# Shaping a minibinder for a DUF3783 domain-containing protein

How can one small protein satisfy exposed backbone, greasy side chains and charged helices at once? That is the problem posed by this site on a DUF3783 domain-containing protein from Clostridia. Polar groups that lose contact with water need new partners, while nonpolar surfaces need a close fit.

Target sequence: MGKKVLLYEFKGIRLGQVHKALEKLPFEIRVVERQEYWMTLGYLAGLEGSPALGKRYDGPGMEQEMVVFAGFVGDDIDKTLKAFRENGLAGVGLKAVLTETNKNWNSLQLFEELKKEHAQMHGK

Starting minibinder, 94 residues: MRPLTGEERAEYERNRAELAERLGISLEDADTLLAAMREGRYQMYIRDLDPDDEASYRYRIRFAGVTVEFNIEEFDLLWKVFEAYAAIEEEKAQ

The two are predicted to dock like this:
């Protein structure tokens, strides 16, 4: 599996900043569209054996930016966060790693899980 | 792919013990974490401690009902230990 960064809800200038931050790094960028939110994370990351067939999602967006790191090792995440910082990209609050545990989740399931983790850590 | 030398195995044992001590977990929990990482049976999130200090983040890993957080130095140690662990497990498969 290659190294991929799944992007959610980045728009306009902020999406441009992500592309700029990652342009010299060996990571593939996958911009996940809202209609794809019911597909599995594994499919979106290009994992073999993940089904492509999901119902198109017609509901609201997530209302918050999210990043998923797939196939990252060593200091890959640190390099990415440094690049975000160097390009003025602050405030990306939801960041997670693709694993065997969540590869069969869809993006909405991951988003809900990250919101729960965020609320628990911050008492919100 | 090659077997670890005796010195490399001794270093792995020391680094694993250091990892467990720094994280405040047993060696048994450290072994569970390493196995979970090899099998991908964990979740990892990045938690920002201070929104004004972008270098103040933690790797938060949840495995086997346990949650542990790592600063950058601890995560680097974890990764070094994991690479040796994976090599040892590969030897066992031969």
């Amino acid at each position: 599996m290659g190294k991929k960064v799944l992007l959610y809800e980045f728009k306009g200038i902020r999406l441009g900043q992500v592309h700029k931050a990652l342009e010299k790094l060996p990571f593939e960028i996958r911009v996940v569209e809202r209609q794809e939110y019911w597909m599995t994370l594994g499919y979106l990351a290009g994992l073999e054996g993940s089904p492509a067939l999901g119902k198109r999602y017609d509901g609201p967006g997530m209302e918050q930016e999210m990043v998923v790191f797939a196939g990252f090792v060593g200091d890959d995440i640190d390099k990415t966060l440094k690049a975000f910082r160097e390009n003025g990209l602050a405030g990306v609050g939801l960041k997670a790693v693709l694993t065997e545990t969540n590869k069969n989740w869809n993006s909405l399931q991951l988003f809900e899980e990250l919101k729960k983790e965020h609320a628990q850590m911050h008492g919100k | 792919m090659r077997p670890l030398t005796g010195e490399e195995r001794a270093e792995y044992e020391r680094n694993r013990a250091e990892l467990a001590e720094r994280l405040g977990i047993s060696l048994e929990d450290a072994d569970t974490l390493l196995a979970a990482m090899r099998e991908g049976r964990y979740q990892m999130y990045i938690r920002d401690l201070d929104p004004d200090d972008e270098a103040s983040y933690r790797y938060r890993i949840r495995f086997a009902g346990v949650t542990v957080e790592f600063n950058i130095e601890e995560f680097d140690l974890l990764w070094k230990v994991f690479e040796a662990y994976a090599a040892i497990e590969e030897e066992k498969a031969q």

All structures and binding effects here come from computation and would need checking by experiment. Swaps are made in the binder, and residues belong to it unless marked as the target's. Each mutant is built on, and compared with, the best design so far.

## Tyr42→Arg + Tyr45→Ala

What follows from replacing a loop tyrosine and a first-strand tyrosine together?

Result: Computed binding drops sharply. Tyr42 lay against target Thr99, and Tyr45 against target Ala96, Leu114 and Glu117. Alanine would probably leave that patch uncovered, but the mutant cannot be placed reliably, and neither swap can be singled out.

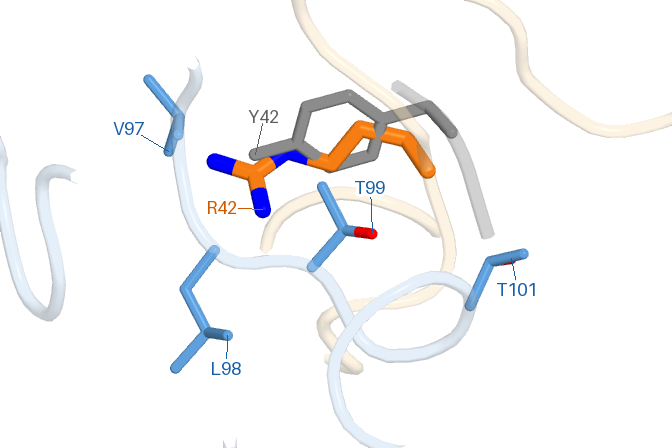
Tyr42→Arg, with the old side chain gray, the new one orange, and target Val97, Thr99 and Thr101 blue. These views use one predicted model apiece and draw its polar contacts as dashes; the text follows the consensus of the predictions, so the two can differ.

## Glu39→Gln + Met44→Leu

How do conservative swaps in the second helix and first strand fare?

Result: They are predicted to be very damaging. Glu39 only grazed target Glu100, whereas Met44 touched target Val97 and paired with its backbone. Branched leucine may fit poorly, though no dependable bound structure emerges to show it.

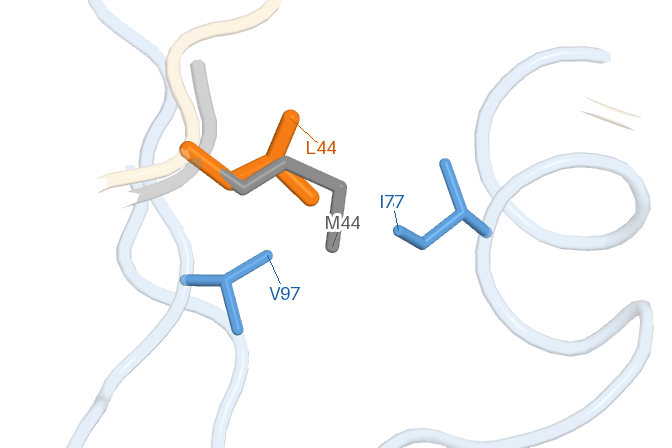
Met44→Leu beside target Ile77 and Val97.

## Tyr45→Phe

Does the hydroxyl on this first-strand ring matter?

Result: Its removal is predicted to be tolerated, without a gain, so the starting design stays. Phenylalanine still covers target Ala96, Leu114 and Glu117 and adds target Glu113, suggesting that the ring does the work.

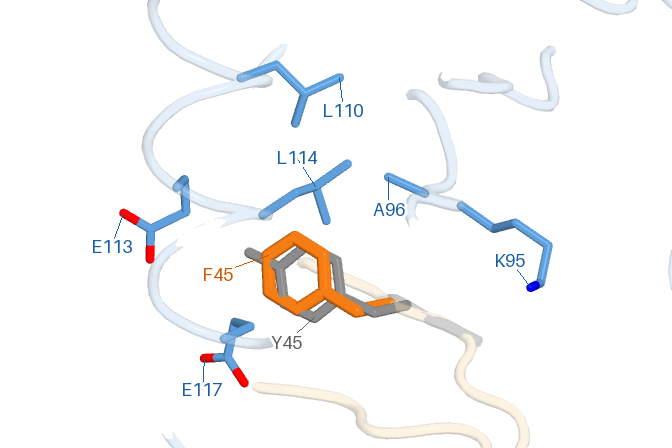
Tyr45→Phe among target Ala96, Glu113, Leu114 and Glu117.

## Tyr45→Phe + Arg58→Val

What if a second-strand valine accompanies that phenylalanine?

Result: Computed binding goes up, and both swaps are kept. Phe45 retains tyrosine's partners, while neither residue at 58 touches the target steadily. Since Phe45 alone was neutral, valine appears to make the difference, perhaps because it favors strand geometry. Its contacts offer no explanation.

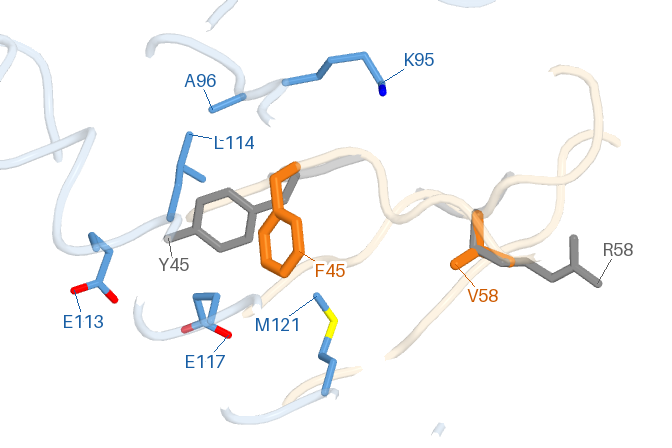
Tyr45→Phe + Arg58→Val, with target Ala96, Leu114, Glu117 and Met121.

## Tyr57→Arg + Trp79→Ser

What happens when second-strand and third-helix aromatics give way to arginine and serine?

Result: Computed binding holds level, and neither swap is kept. Arg57 turns a hydrogen bond with target Asp78 into a salt bridge, while Ser79 largely loses tryptophan's packing against target Val73 and Gly74. The effects may cancel.

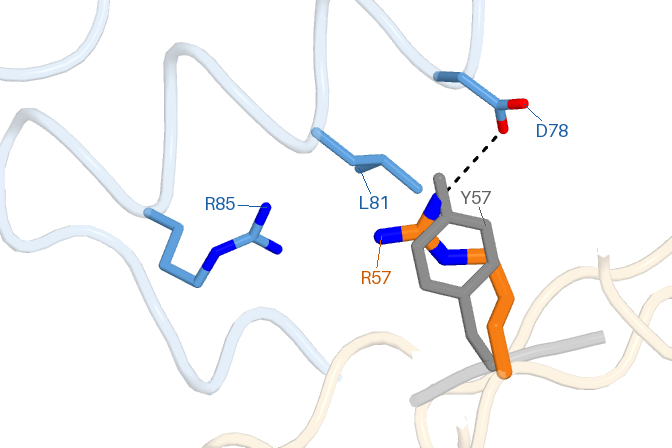
Tyr57→Arg near target Asp78, Leu81 and Arg85.

## Arg47→Phe + Arg62→Ile

How do hydrophobic residues compare with these strand arginines?

Result: The pair is predicted to be tolerated but is not adopted. Arg47 touched target Met121; phenylalanine also reaches target Leu114, Glu117 and His118. Ile62 forfeits a salt bridge to target Glu117, possibly offsetting the extra packing.

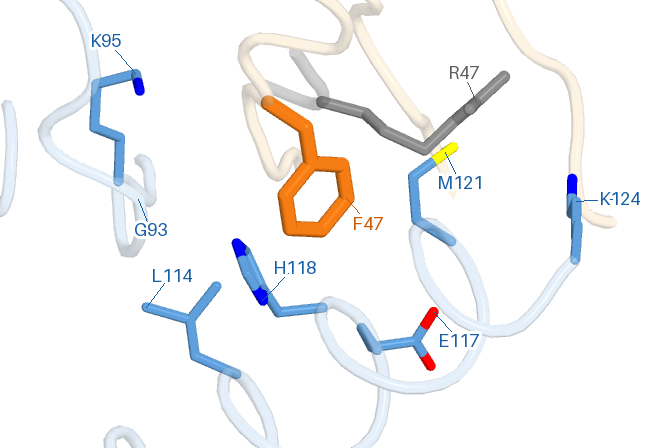
Arg47→Phe among target Leu114, Glu117, His118 and Met121.

## Tyr59→Phe

Does this second-strand hydroxyl matter?

Result: Removing it is predicted to impair binding. The ring still rests on target Ile77, but the hydrogen bond to the backbone of target Asp78 disappears, which probably accounts for the cost.

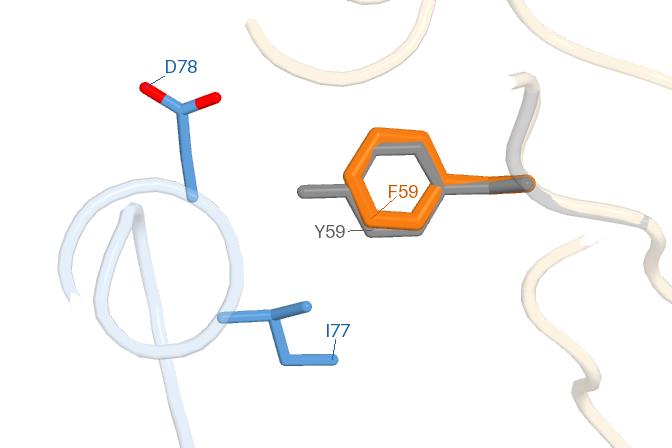
Tyr59→Phe beside target Ile77 and Asp78.

## Tyr42→Leu + Ile72→Arg

What comes of a loop leucine combined with a third-helix arginine?

Result: Computed binding falls steeply. Tyr42 had touched target Thr99, and Ile72 target Asp78. Arginine might seem a natural partner for that aspartate, but no trustworthy complex is predicted, leaving the cause unresolved.

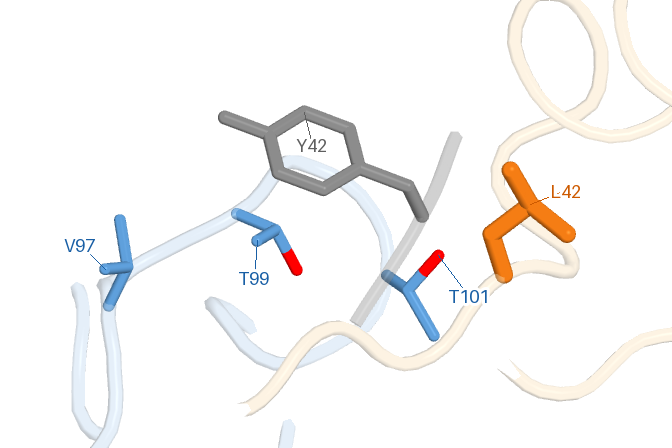
Tyr42→Leu near target Val97, Thr99 and Thr101.

## Tyr57→Arg

How does this second-strand arginine fare alone?

Result: It is predicted to be advantageous and joins the best design so far. Like tyrosine, it leans on target Leu81, but its positive tip forms a salt bridge with target Asp78. This suggests that losing Trp79 masked the benefit earlier.

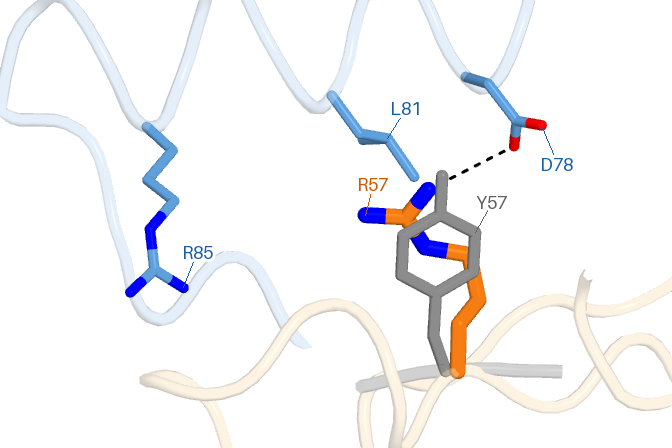
Tyr57→Arg with target Asp78, Leu81 and Arg85.

## Phe45→Tyr + Arg47→Asp

What if the first strand regains a hydroxyl and reverses a charge?

Result: Computed binding goes down. Position 45 keeps its partners. Asp47 trades arginine's hydrogen bonds to the backbone of target His118 and Met121 for bonding to target His122, and Glu69 releases target Gly123 and Lys124. A looser hold on the target's tail may contribute.

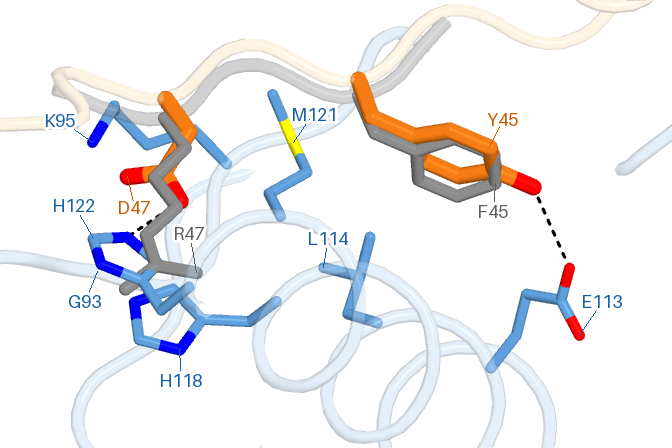
Phe45→Tyr + Arg47→Asp, with target Leu114, His118, Met121 and His122.

## Leu49→Thr + Arg57→Val

How do shorter, branched residues fare in a loop and the second strand?

Result: Together they are predicted to impair binding. Thr49 loses leucine's contact with target His122. Val57 still touches target Leu81 but cannot form the salt bridge to target Asp78. Either loss could matter.

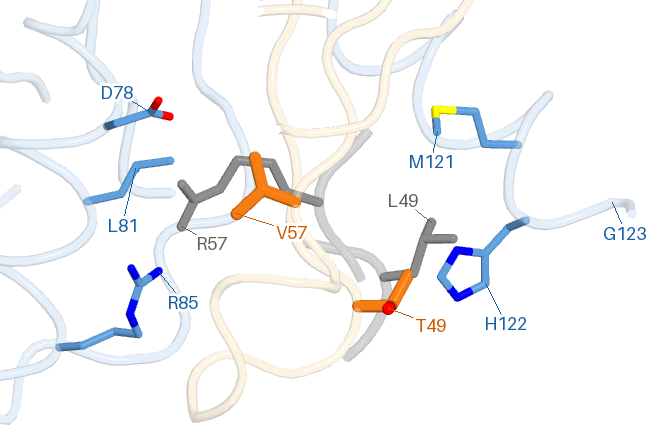
Leu49→Thr + Arg57→Val, with target Asp78, Leu81 and His122.

## Arg47→Gln + Glu69→Ser

What does neutralizing these first- and third-strand charges do?

Result: Computed binding plunges. Gln47 still contacts target His118 and Met121 but lacks arginine's bonds to their backbone. Ser69 gives up hydrogen bonds with target Gly123 and Lys124, and Glu74 loses its salt bridge to that lysine. Again, the target's tail seems involved.

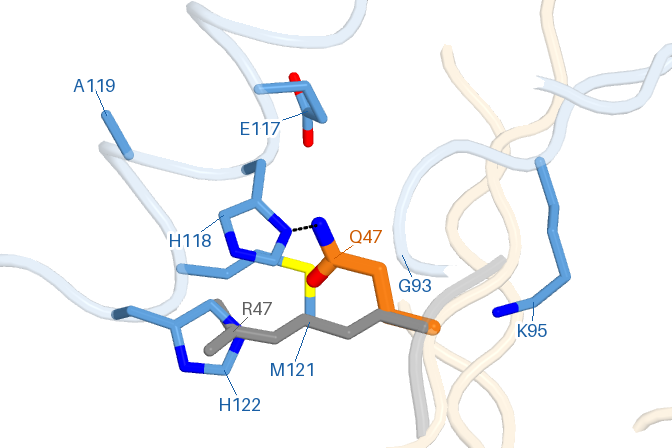
Arg47→Gln near target His118, Met121 and His122.

## Asp53→Pro

What is the effect of proline in the loop after the first strand?

Result: It is predicted to be severely damaging. Asp53 had no lasting target contact, and proline merely brushes target Arg85. However, Arg57 loses its salt bridge to target Asp78, and Phe45 leaves target Ala96. Proline's restricted backbone may displace the neighboring strands.

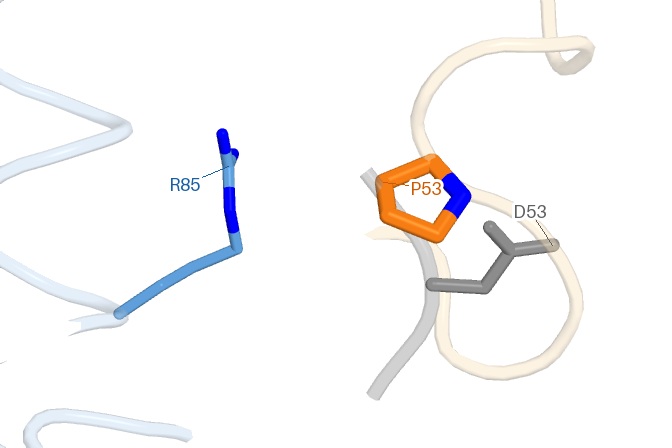
Asp53→Pro beside target Arg85.

## Tyr42→His

How does a smaller ring compare at this loop position?

Result: Computed binding is essentially unchanged, and tyrosine stays. Histidine preserves the packing against target Thr99, and its backbone still bonds to target Thr99 and Thr101. Either flat ring seems adequate.

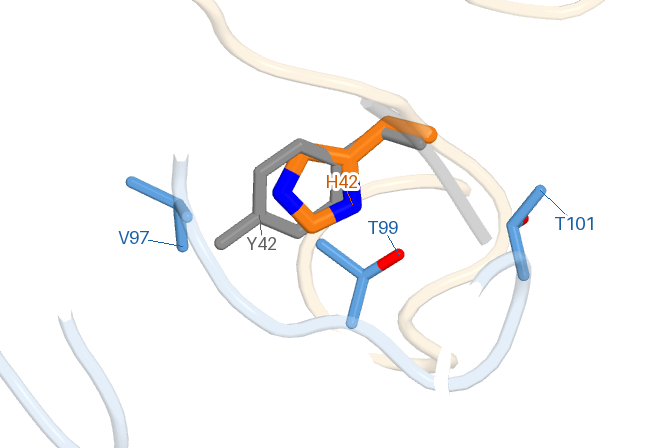
Tyr42→His with target Val97, Thr99 and Thr101.

## Gly40→Ser + Met44→Trp

What happens when a loop residue and a first-strand residue both grow?

Result: The pair is predicted to impair binding greatly, and no reliable bound arrangement is found. Gly40 had paired with the backbone of target Glu100 and Thr101, and Met44 with that of target Val97. Added bulk at either position could disrupt this close approach.

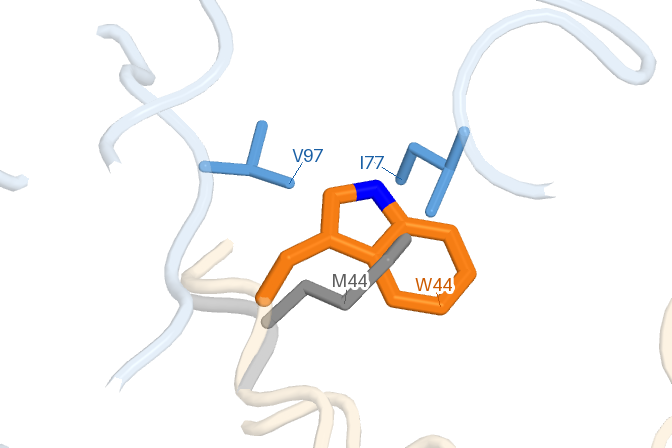
Met44→Trp, with the mutant overlaid on the earlier design's pose, near target Ile77 and Val97.

## Ile46→Met

How does an unbranched side chain fare at this first-strand position?

Result: Computed binding declines. Methionine still touches target Phe69, Ile77 and Lys95, but loses target Ala96 and the backbone pairing with target Lys95. Isoleucine's branching probably helps hold the strand in shape.

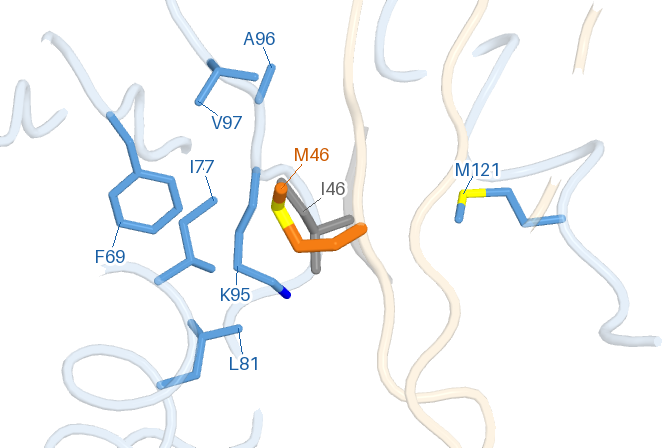
Ile46→Met among target Phe69, Ile77, Lys95 and Ala96.

## Phe75→Asn

What if a third-helix ring becomes a small amide?

Result: The swap is predicted to improve binding and is carried forward. Phenylalanine only skimmed target Gly74; asparagine lightly touches target Gly74 and Asp78. Elsewhere, Phe45 gains target Met121 and Ile72 gains target Asp78, while other packing is lost. A polar residue may suit this rim better, but the contacts give no clear reason.

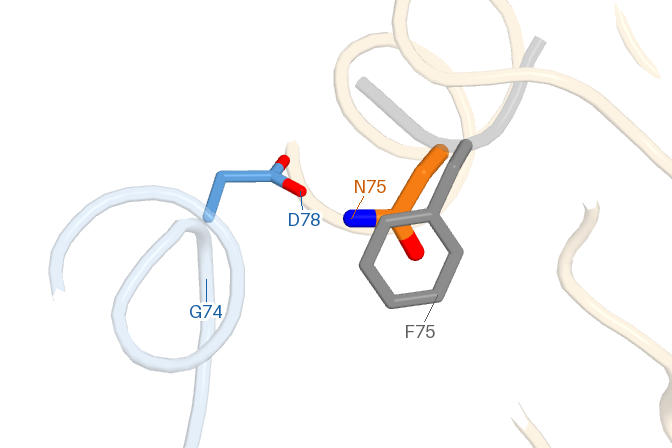
Phe75→Asn near target Gly74 and Asp78.

## Arg47→Asp

What does this first-strand charge reversal do alone?

Result: It is predicted to be tolerated, with no gain, so arginine stays. Aspartate replaces bonds to the backbone of target His118 and Met121 with a salt bridge to target Lys95 and hydrogen bonds to target His118 and His122. These may compensate, so the earlier decline with Tyr45 cannot simply be blamed on Asp47.

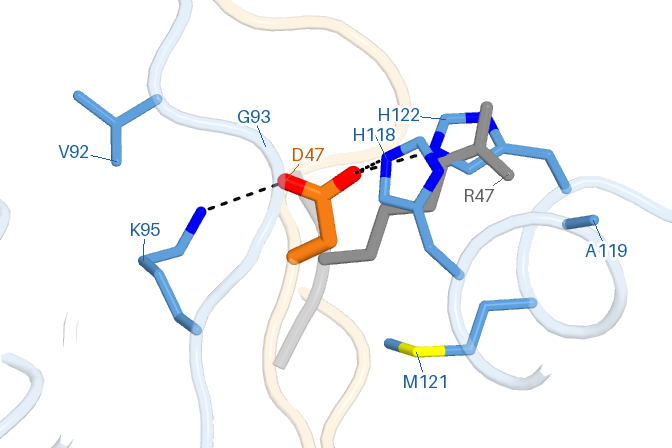
Arg47→Asp among target Lys95, His118 and His122.

## Tyr45→Phe + Tyr57→Arg + Arg58→Val + Phe75→Asn

The best design overall carries these four swaps, and its computed binding is far above that of the start.

Final sequence: MRPLTGEERAEYERNRAELAERLGISLEDADTLLAAMREGRYQMFIRDLDPDDEASRVYRIRFAGVTVEFNIEENDLLWKVFEAYAAIEEEKAQ

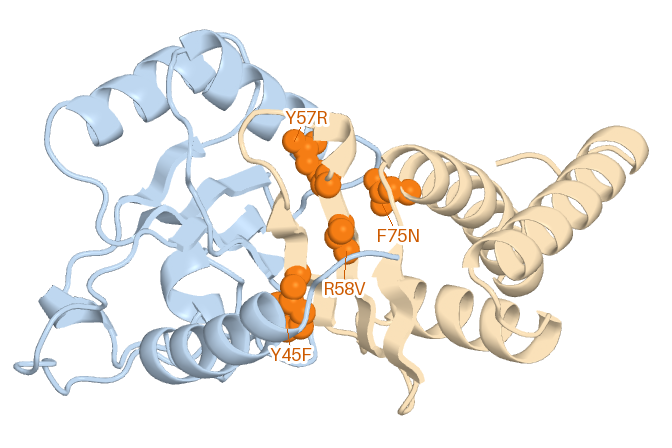
The final complex, with the target pale blue, the binder pale orange and side chains that differ from the start as orange spheres.

## What this target wants from a binder

The predictions favor backbone pairing at the center: Gly40 with target Glu100 and Thr101, Met44 with target Val97, and branched Ile46 with target Lys95. Rings suit the positions alongside, with tyrosine or histidine at 42 and phenylalanine or tyrosine at 45.

Around target Asp78, they favor a long positive side chain at 57, the Tyr59 hydroxyl and a small polar residue at 75, with Trp79 covering target Val73 and Gly74. On the other flank, Arg60 and Arg62 pair with target Glu117, while Leu49 and Glu69 reach the target's tail. Position 47 accepts either charge when it finds partners, and valine at 58 may support the strand.

The predictions argue against proline at 53, methionine at 46 and phenylalanine at 59. Paired swaps that replace Met44, remove the ring at 42, shorten Leu49 and Arg57, or neutralize Arg47 and Glu69 are also disfavored, although each swap's share of the loss remains unknown.